# Antibody substitutions against an antibiotic biosynthesis monooxygenase

The target, an antibiotic biosynthesis monooxygenase from Actinomycetota: MIRSVLYLRPCADAGAEIVDFYRRHRVLERAAQQDGCLGAELQLPTKGSGDVLVTALWRDADAYRGWLDNPVRAENADVLGYLVENFDAGVSGETYEVVLRVEPR

The starting Fv, numbered sequentially along each chain: VH: EVKLVESGGDLVKPGGSLKLSCAASGFTFSDYVMSWVRQTPDKRLEWVATISSSGSYTYYPDSVKGRFTISRDNAKNTLYLQMSSLKSEDTAMYYCARTLKGSLSILAYWGQGTTVTVSS VL: DIELTQSPSSLTVTAGEKVTMSCKSSQSLLYSNNVSFYLTWYQQKPGQPPKLLIYWASTRYSGVPDRFTGSGSGRDFTLTISSVQAEDLAVYYCQNFYFFILTFGAGTKLELK

Predicted starting complex, target first:
Amino acid sequence: MIRSVLYLRPCADAGAEIVDFYRRHRVLERAAQQDGCLGAELQLPTKGSGDVLVTALWRDADAYRGWLDNPVRAENADVLGYLVENFDAGVSGETYEVVLRVEPR
Amino acid sequence: EVKLVESGGDLVKPGGSLKLSCAASGFTFSDYVMSWVRQTPDKRLEWVATISSSGSYTYYPDSVKGRFTISRDNAKNTLYLQMSSLKSEDTAMYYCARTLKGSLSILAYWGQGTTVTVSS
Amino acid sequence: DIELTQSPSSLTVTAGEKVTMSCKSSQSLLYSNNVSFYLTWYQQKPGQPPKLLIYWASTRYSGVPDRFTGSGSGRDFTLTISSVQAEDLAVYYCQNFYFFILTFGAGTKLELK
Repeated sequence: MIRSVLYLRPCADAGAEIVDFYRRHRVLERAAQQDGCLGAELQLPTKGSGDVLVTALWRDADAYRGWLDNPVRAENADVLGYLVENFDAGVSGETYEVVLRVEPR
Repeated sequence: EVKLVESGGDLVKPGGSLKLSCAASGFTFSDYVMSWVRQTPDKRLEWVATISSSGSYTYYPDSVKGRFTISRDNAKNTLYLQMSSLKSEDTAMYYCARTLKGSLSILAYWGQGTTVTVSS
Repeated sequence: DIELTQSPSSLTVTAGEKVTMSCKSSQSLLYSNNVSFYLTWYQQKPGQPPKLLIYWASTRYSGVPDRFTGSGSGRDFTLTISSVQAEDLAVYYCQNFYFFILTFGAGTKLELK
């Protein structure tokens, strides 16, 4: 299992506009339709300014590669590139192998 | 140095069509989200449309959705508003506006406007 | 749908007075503890287009005099002019952005005596 983490630095405290973009264009719902996506979330910093995080869990690296190659990601880059500092349409998040996972009781 | 010049405002009959233009200069036009905002005769401001930097996304309020189309030609540094099925309530001064970089909503520069009058 | 209610609709004051005007949102503009859909203020002088005055509730745009102060959060926002000058004769509009809808208040007209 692979966890992806995309870090979006908002221009001028525009974090709410990034969240609104994700909701308006159903970006996470589209990612969740990708084969091998196990779930996706968007996070705001709980204190101060900071990055908006886009996190998802993937069955394997090939599933995440399939999402990176999905043309829907390119459609989103026009608006996200306006809201996010140093955004590049080819930018991908960092990936992490999940080596320990615990479910709540 | 940022300059936005609207044109194409006219007197039109209800049900008619009109295309507005906004010539942009003094900045890299293709880098900016652009909007149209109108001011009705009672001085109320109403948002009309927003278009993304490349033109891939457009946004409208329900009051004009399906009747108005925002577009842009980045090679000509020009923003457009195609209006159809015009109604008397569309009578207004129409402003071209450039957003503040990094925001879809903060309108940093406004043109002088062009007047549209919809009357029998 | 967000409604913005500005009050008062008009004010008449003498130069040098402190002025406070209100913009009230029908829904909270807070998204989280430290992130919100903040309010924008515009100034429109007679015969001119609107000009950006304040954004993110309290950030003055470049070139805006420090006598203009924006404050508030959630539902309640205030524009204050600490010492009104003759060139401040204008209508002041608040504006929000919420779920890709830009909404303007009806404006507060400032007149000088």

All structures and binding effects here were computed, and none has been tested experimentally.

## VH T99S and S105D

With T99S and S105D in CDR-H3, the modelled interaction got much weaker. T99 had hydrogen-bonded to target Y82, and S105 to target E17. The variant could not be placed reliably, though aspartate beside a glutamate would plausibly be repelled.

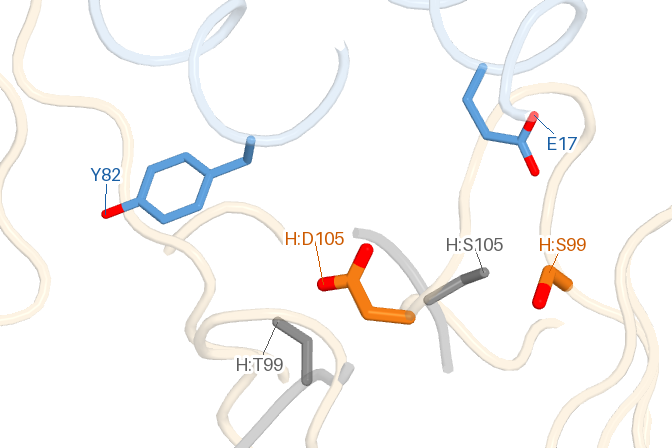
VH T99S and S105D near target E17 and Y82, with old side chains gray, new ones orange and target residues blue. Here and below, any dashes link polar atoms that lie close in one sampled model; only those that persist from model to model count as bonds in the text.

## VH V33T and L104A, VL Y31D

Combining V33T, L104A and Y31D made binding far less likely, by the model. The antibody changed pose. In CDR-H1, T33 traded target Y82 for a hydrogen bond to D13. Alanine lost the leucine's packing on target V79 and L83, and D31 in CDR-L1 kept none of the tyrosine's contacts with target V19, R23 and L44. Losing so much hydrophobic contact may have unseated it.

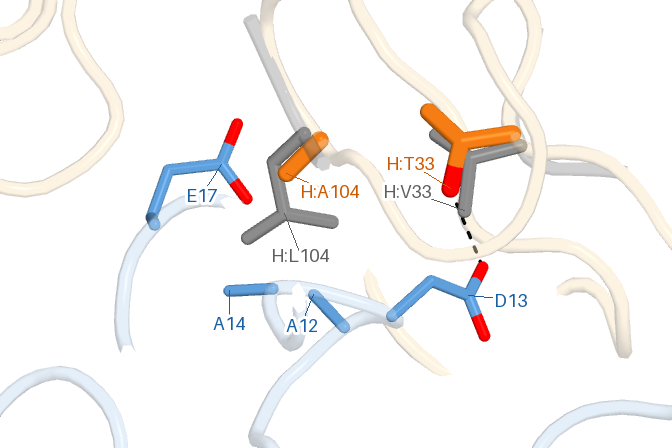
VH L104A and V33T near target D13, A14 and E17, with the old binder laid onto the new pose.

## VH S52V, K101L and G102D

The S52V, K101L and G102D variant was predicted to bind much more weakly, and its position was uncertain. Valine lacks the hydroxyl that had linked S52 in CDR-H2 to target D78. The other substitutions altered CDR-H3 where K101 lay against target Y82 and G102 bonded to its backbone.

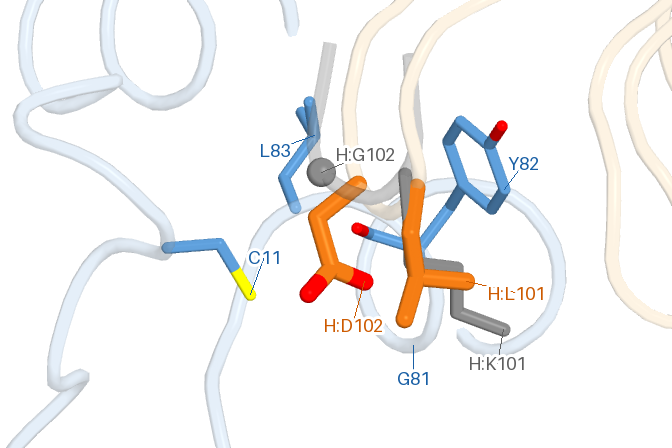
VH G102D and K101L near target C11 and Y82, overlaid on the earlier pose.

## VH S52Q, Y57N and G102L

Modelled binding fell sharply with S52Q, Y57N and G102L, leaving no dependable pose. In CDR-H2, Y57 had touched target H25, E75, N76 and V79, a spread that asparagine is probably too small to cover. The bonds from S52 to target D78 and from G102 to target Y82 were also at stake.

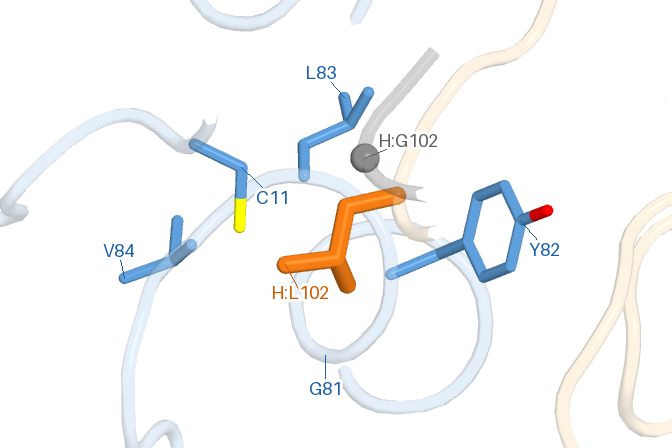
VH G102L near target Y82 and L83, overlaid on the earlier pose.

## VH K101Y, VL F99Y

K101Y with F99Y left the antibody far less likely to bind, by the model. K101 had rested on target Y82, while F99 in CDR-L3 had contacted target D20 and R23. No trustworthy structure emerged to show which substitution mattered.

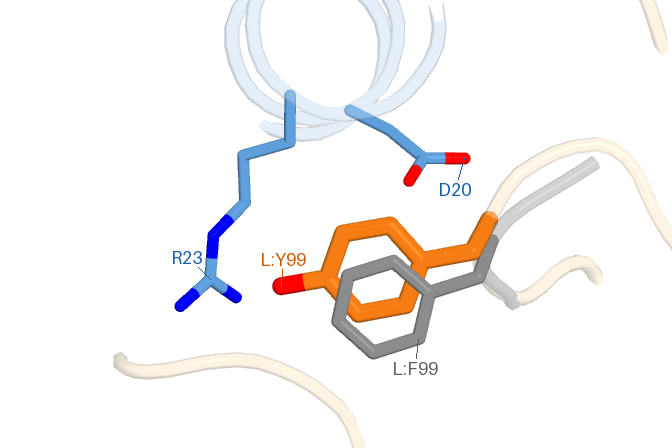
VL F99Y near target D20 and R23, overlaid on the earlier pose.

## VL Y31R, V35L and F100P

The modelled interaction got stronger with Y31R, V35L and F100P, and this became the working design. R31 left the tyrosine's partners and formed salt bridges with target D13 and E17, a natural match for a positive side chain. L35 lost the valine's contacts with target A16 and L44, while P100 gave up D20 and F21 but kept R24. VH S53, G55 and S56 also gained hydrogen bonds to target D78, so the benefit may have come from either chain.

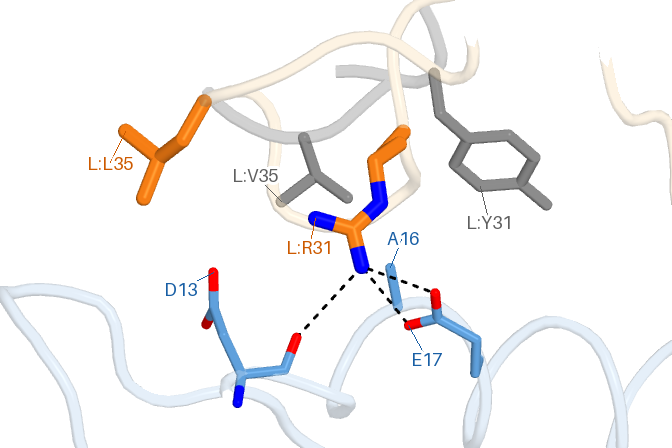
VL Y31R and V35L near target D13, A16 and E17, with the old binder laid onto the new pose.

## VH V33N, G55T and Y57R

Predicted binding was much weaker after V33N, G55T and Y57R, with no convincing placement. V33 had packed against target Y82, G55 had bonded to D78, and Y57 had lain across F21, H25, E75 and V79. Polar replacements for the valine and the aromatic ring may have suited these partly hydrophobic surfaces poorly.

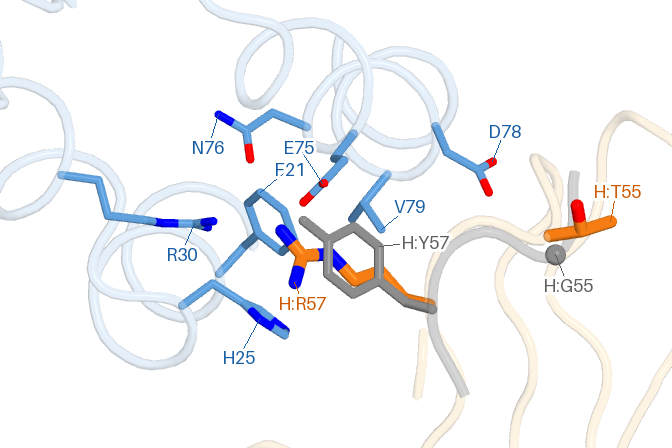
VH Y57R and G55T near target H25, E75 and D78, overlaid on the earlier pose.

## VH S54N, VL S32L

The variant carrying S54N and S32L was predicted to bind more weakly. N54 kept the backbone hydrogen bond to target D78 but lost the side-chain one. In CDR-L1, L32 still touched target V19 but lost A16 and the bond to D20, which leucine's side chain cannot make.

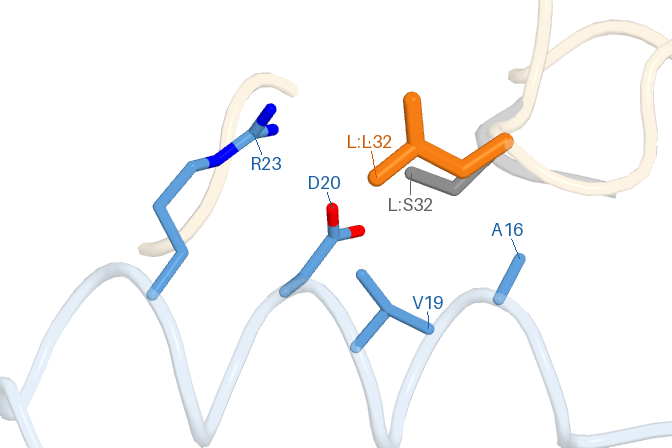
VL S32L near target A16, V19 and D20.

## VH K101E, VL F99K and P100F

By the model, K101E, F99K and P100F made binding far less likely, and the pose was unresolved. K101 had only grazed the target, and P100 had touched its R24. F99 had covered target D20, F21, R24 and H25, so lysine both removed a well-used ring and perhaps brought positive charge too near R24.

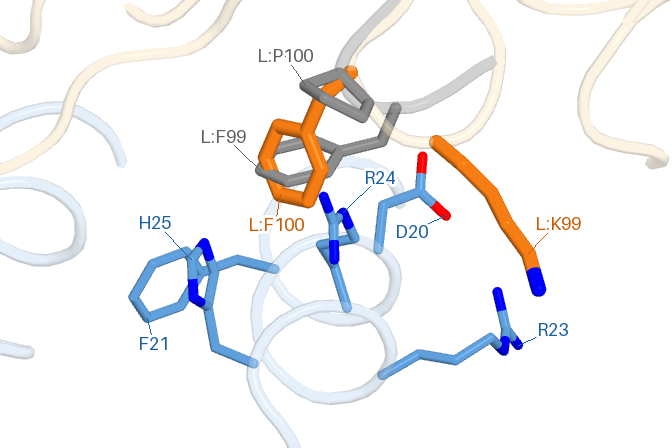
VL F99K and P100F near target D20, F21 and R24, overlaid on the earlier pose.

## VH G55S, VL F99Y

G55S and F99Y were together predicted to tighten binding, and both entered the working design. S55 preserved the backbone bond to target D78. Y99 kept the phenylalanine's packing and added a hydrogen bond to target H25. F99Y had fared badly alongside VH K101Y, which suggests that the lysine substitution or the different background was responsible then.

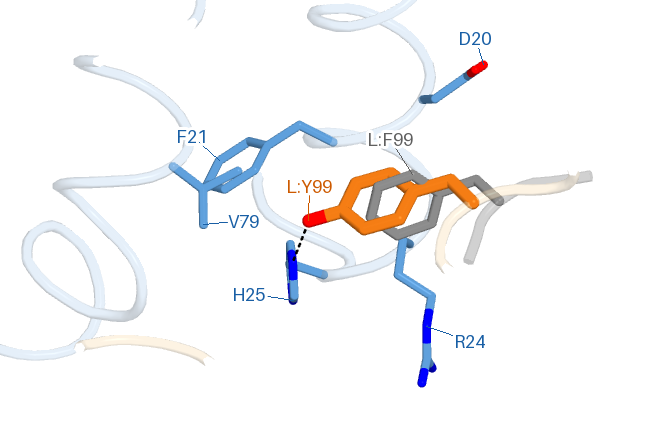
VL F99Y near target F21, R24 and H25.

## VH S54N and G102N, VL N33L

The modelled interaction weakened greatly with S54N, G102N and N33L. S54 had contacted target D78, G102 had bonded to Y82, and N33 in CDR-L1 had touched A16. The new pose was too uncertain to interpret, but a side chain at VH 102 may again have disturbed CDR-H3.

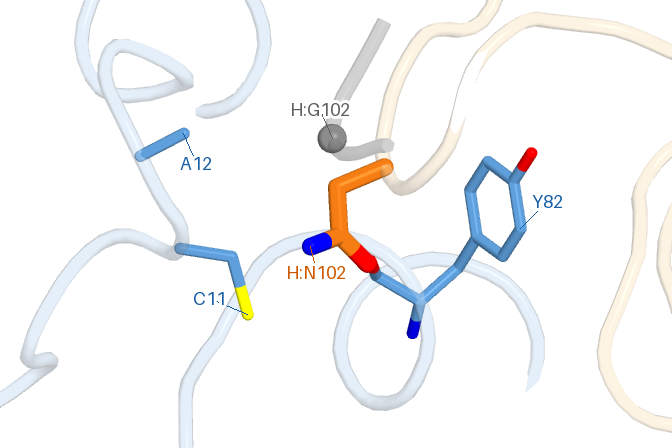
VH G102N near target C11, A12 and Y82.

## VH S54A, VL S32L

Pairing S54A with S32L made the antibody less likely to bind, by the model. A54 retained the serine's contacts with target D78. L32 lost hydrogen bonds to target D20 and R23, and VH G102 lost its bond to Y82. This second setback with S32L suggests that the serine's hydroxyl was useful.

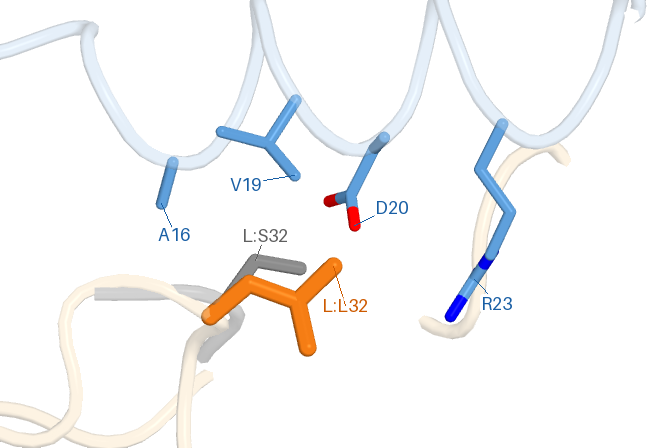
VL S32L near target V19, D20 and R23.

## VH S54K, VL R31S and Y99F

With S54K, R31S and Y99F, the antibody was predicted to bind more tightly, giving a new working design. K54 kept the same contacts with target D78, while VH S56 gained packing on E75 and D78, and VH Y32 on Y82. Yet S31 gave up the salt bridge to target E17, and F99 the bond to H25. Lysine may complement the acidic surface, but the contacts did not clearly explain the gain.

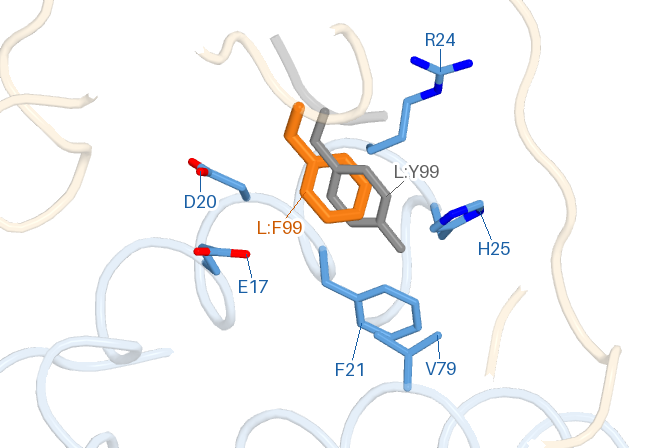
VL Y99F near target F21, R24 and H25.

## VL N33W, W56K and F99P

Predicted binding dropped steeply with N33W, W56K and F99P, and the pose shifted. W33 only brushed target A16 and L44, where asparagine had packed, and K56 in CDR-L2 barely reached the tryptophan's partner, D13. P99 kept target D20 but lost F21 and R24. VH S56 also lost contacts with target E75 and D78.

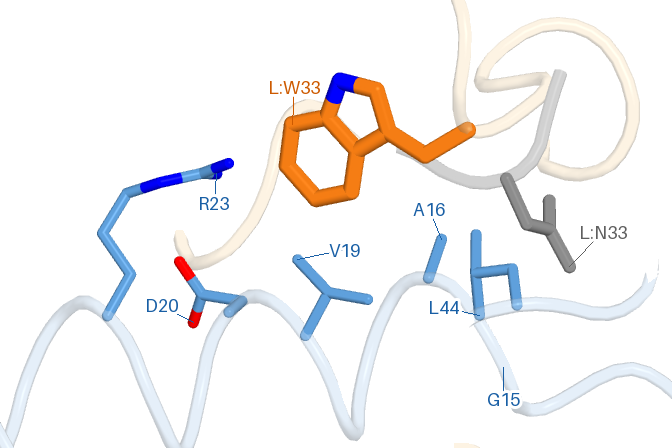
VL N33W near target A16, V19 and L44.

## VH V33I, VL W56R and F99Q

The V33I, W56R and F99Q variant was far less likely to bind, by the model. I33 still packed on target Y82, and R56 on D13. Q99, however, lost target F21 and R24, and VH S56 again lost contacts with E75 and D78. The missing ring at VL 99 was a plausible cause, although VL W56 had been replaced both times too.

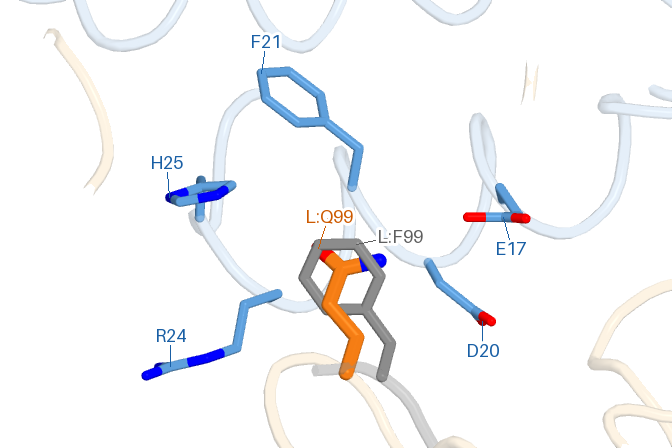
VL F99Q near target D20, F21 and R24.

## VH L100Y, G102D and S103L

L100Y, G102D and S103L made the modelled interaction much weaker. Y100 and D102 lost their predecessors' backbone hydrogen bonds to target Y82, although D102 packed against it and C11. L103 touched target A14 and E17 but lost the serine's bond to E17. The added packing apparently could not replace these polar links.

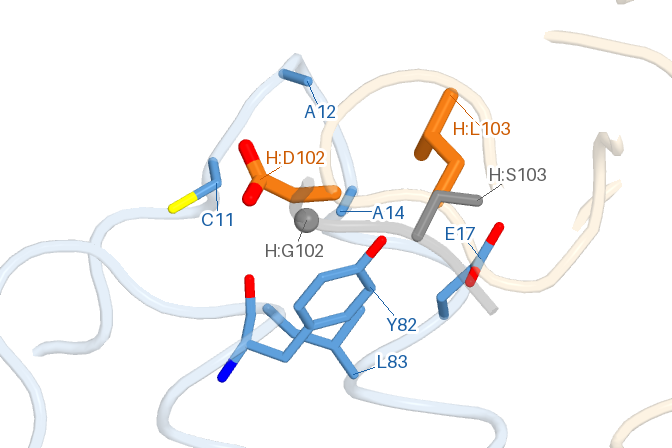
VH G102D and S103L near target C11, E17 and Y82.

## What this target wants from a binder

The best design carried VH S54K and G55S with VL Y31S, V35L and F100P. It had a confidently modelled interface and was predicted to bind far more tightly than the start.

Its sequence: VH: EVKLVESGGDLVKPGGSLKLSCAASGFTFSDYVMSWVRQTPDKRLEWVATISSKSSYTYYPDSVKGRFTISRDNAKNTLYLQMSSLKSEDTAMYYCARTLKGSLSILAYWGQGTTVTVSS VL: DIELTQSPSSLTVTAGEKVTMSCKSSQSLLSSNNLSFYLTWYQQKPGQPPKLLIYWASTRYSGVPDRFTGSGSGRDFTLTISSVQAEDLAVYYCQNFYFPILTFGAGTKLELK

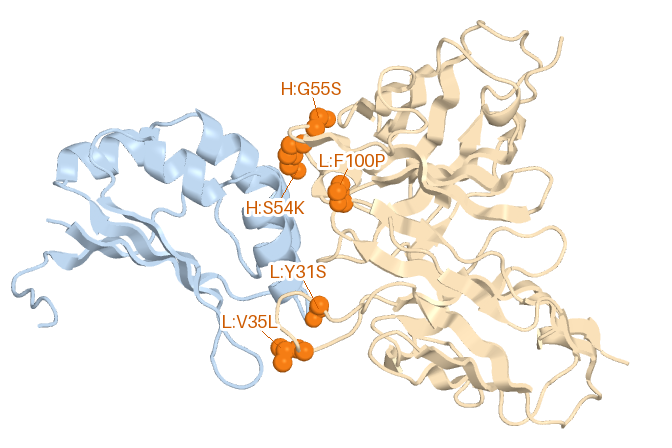
The final complex, with the target pale blue, the binder pale orange and side chains differing from the start as orange spheres.

The predictions favor a binder that grips the target's helices with both chains, although substitutions always came in groups, so individual preferences are inferences. Target D78 takes hydrogen bonds from the backbone and serines of VH 52–56. Target Y82 takes packing from VH Y32, V33 and K101, plus bonds from VH T99, L100 and G102. Small hydroxyl side chains suit the other acids, with VH S103 and S105 at target E17 and VL S32 at D20.

The models also favor tyrosine at VH 57 across target F21, H25 and V79, leucine at VH 104 against target L83, and phenylalanine or tyrosine at VL 99 over target F21 and R24. They argue against removing those rings, replacing VH G102 or K101, swapping hydrogen-bonding serines for hydrophobic residues, or placing negative charge near target E17.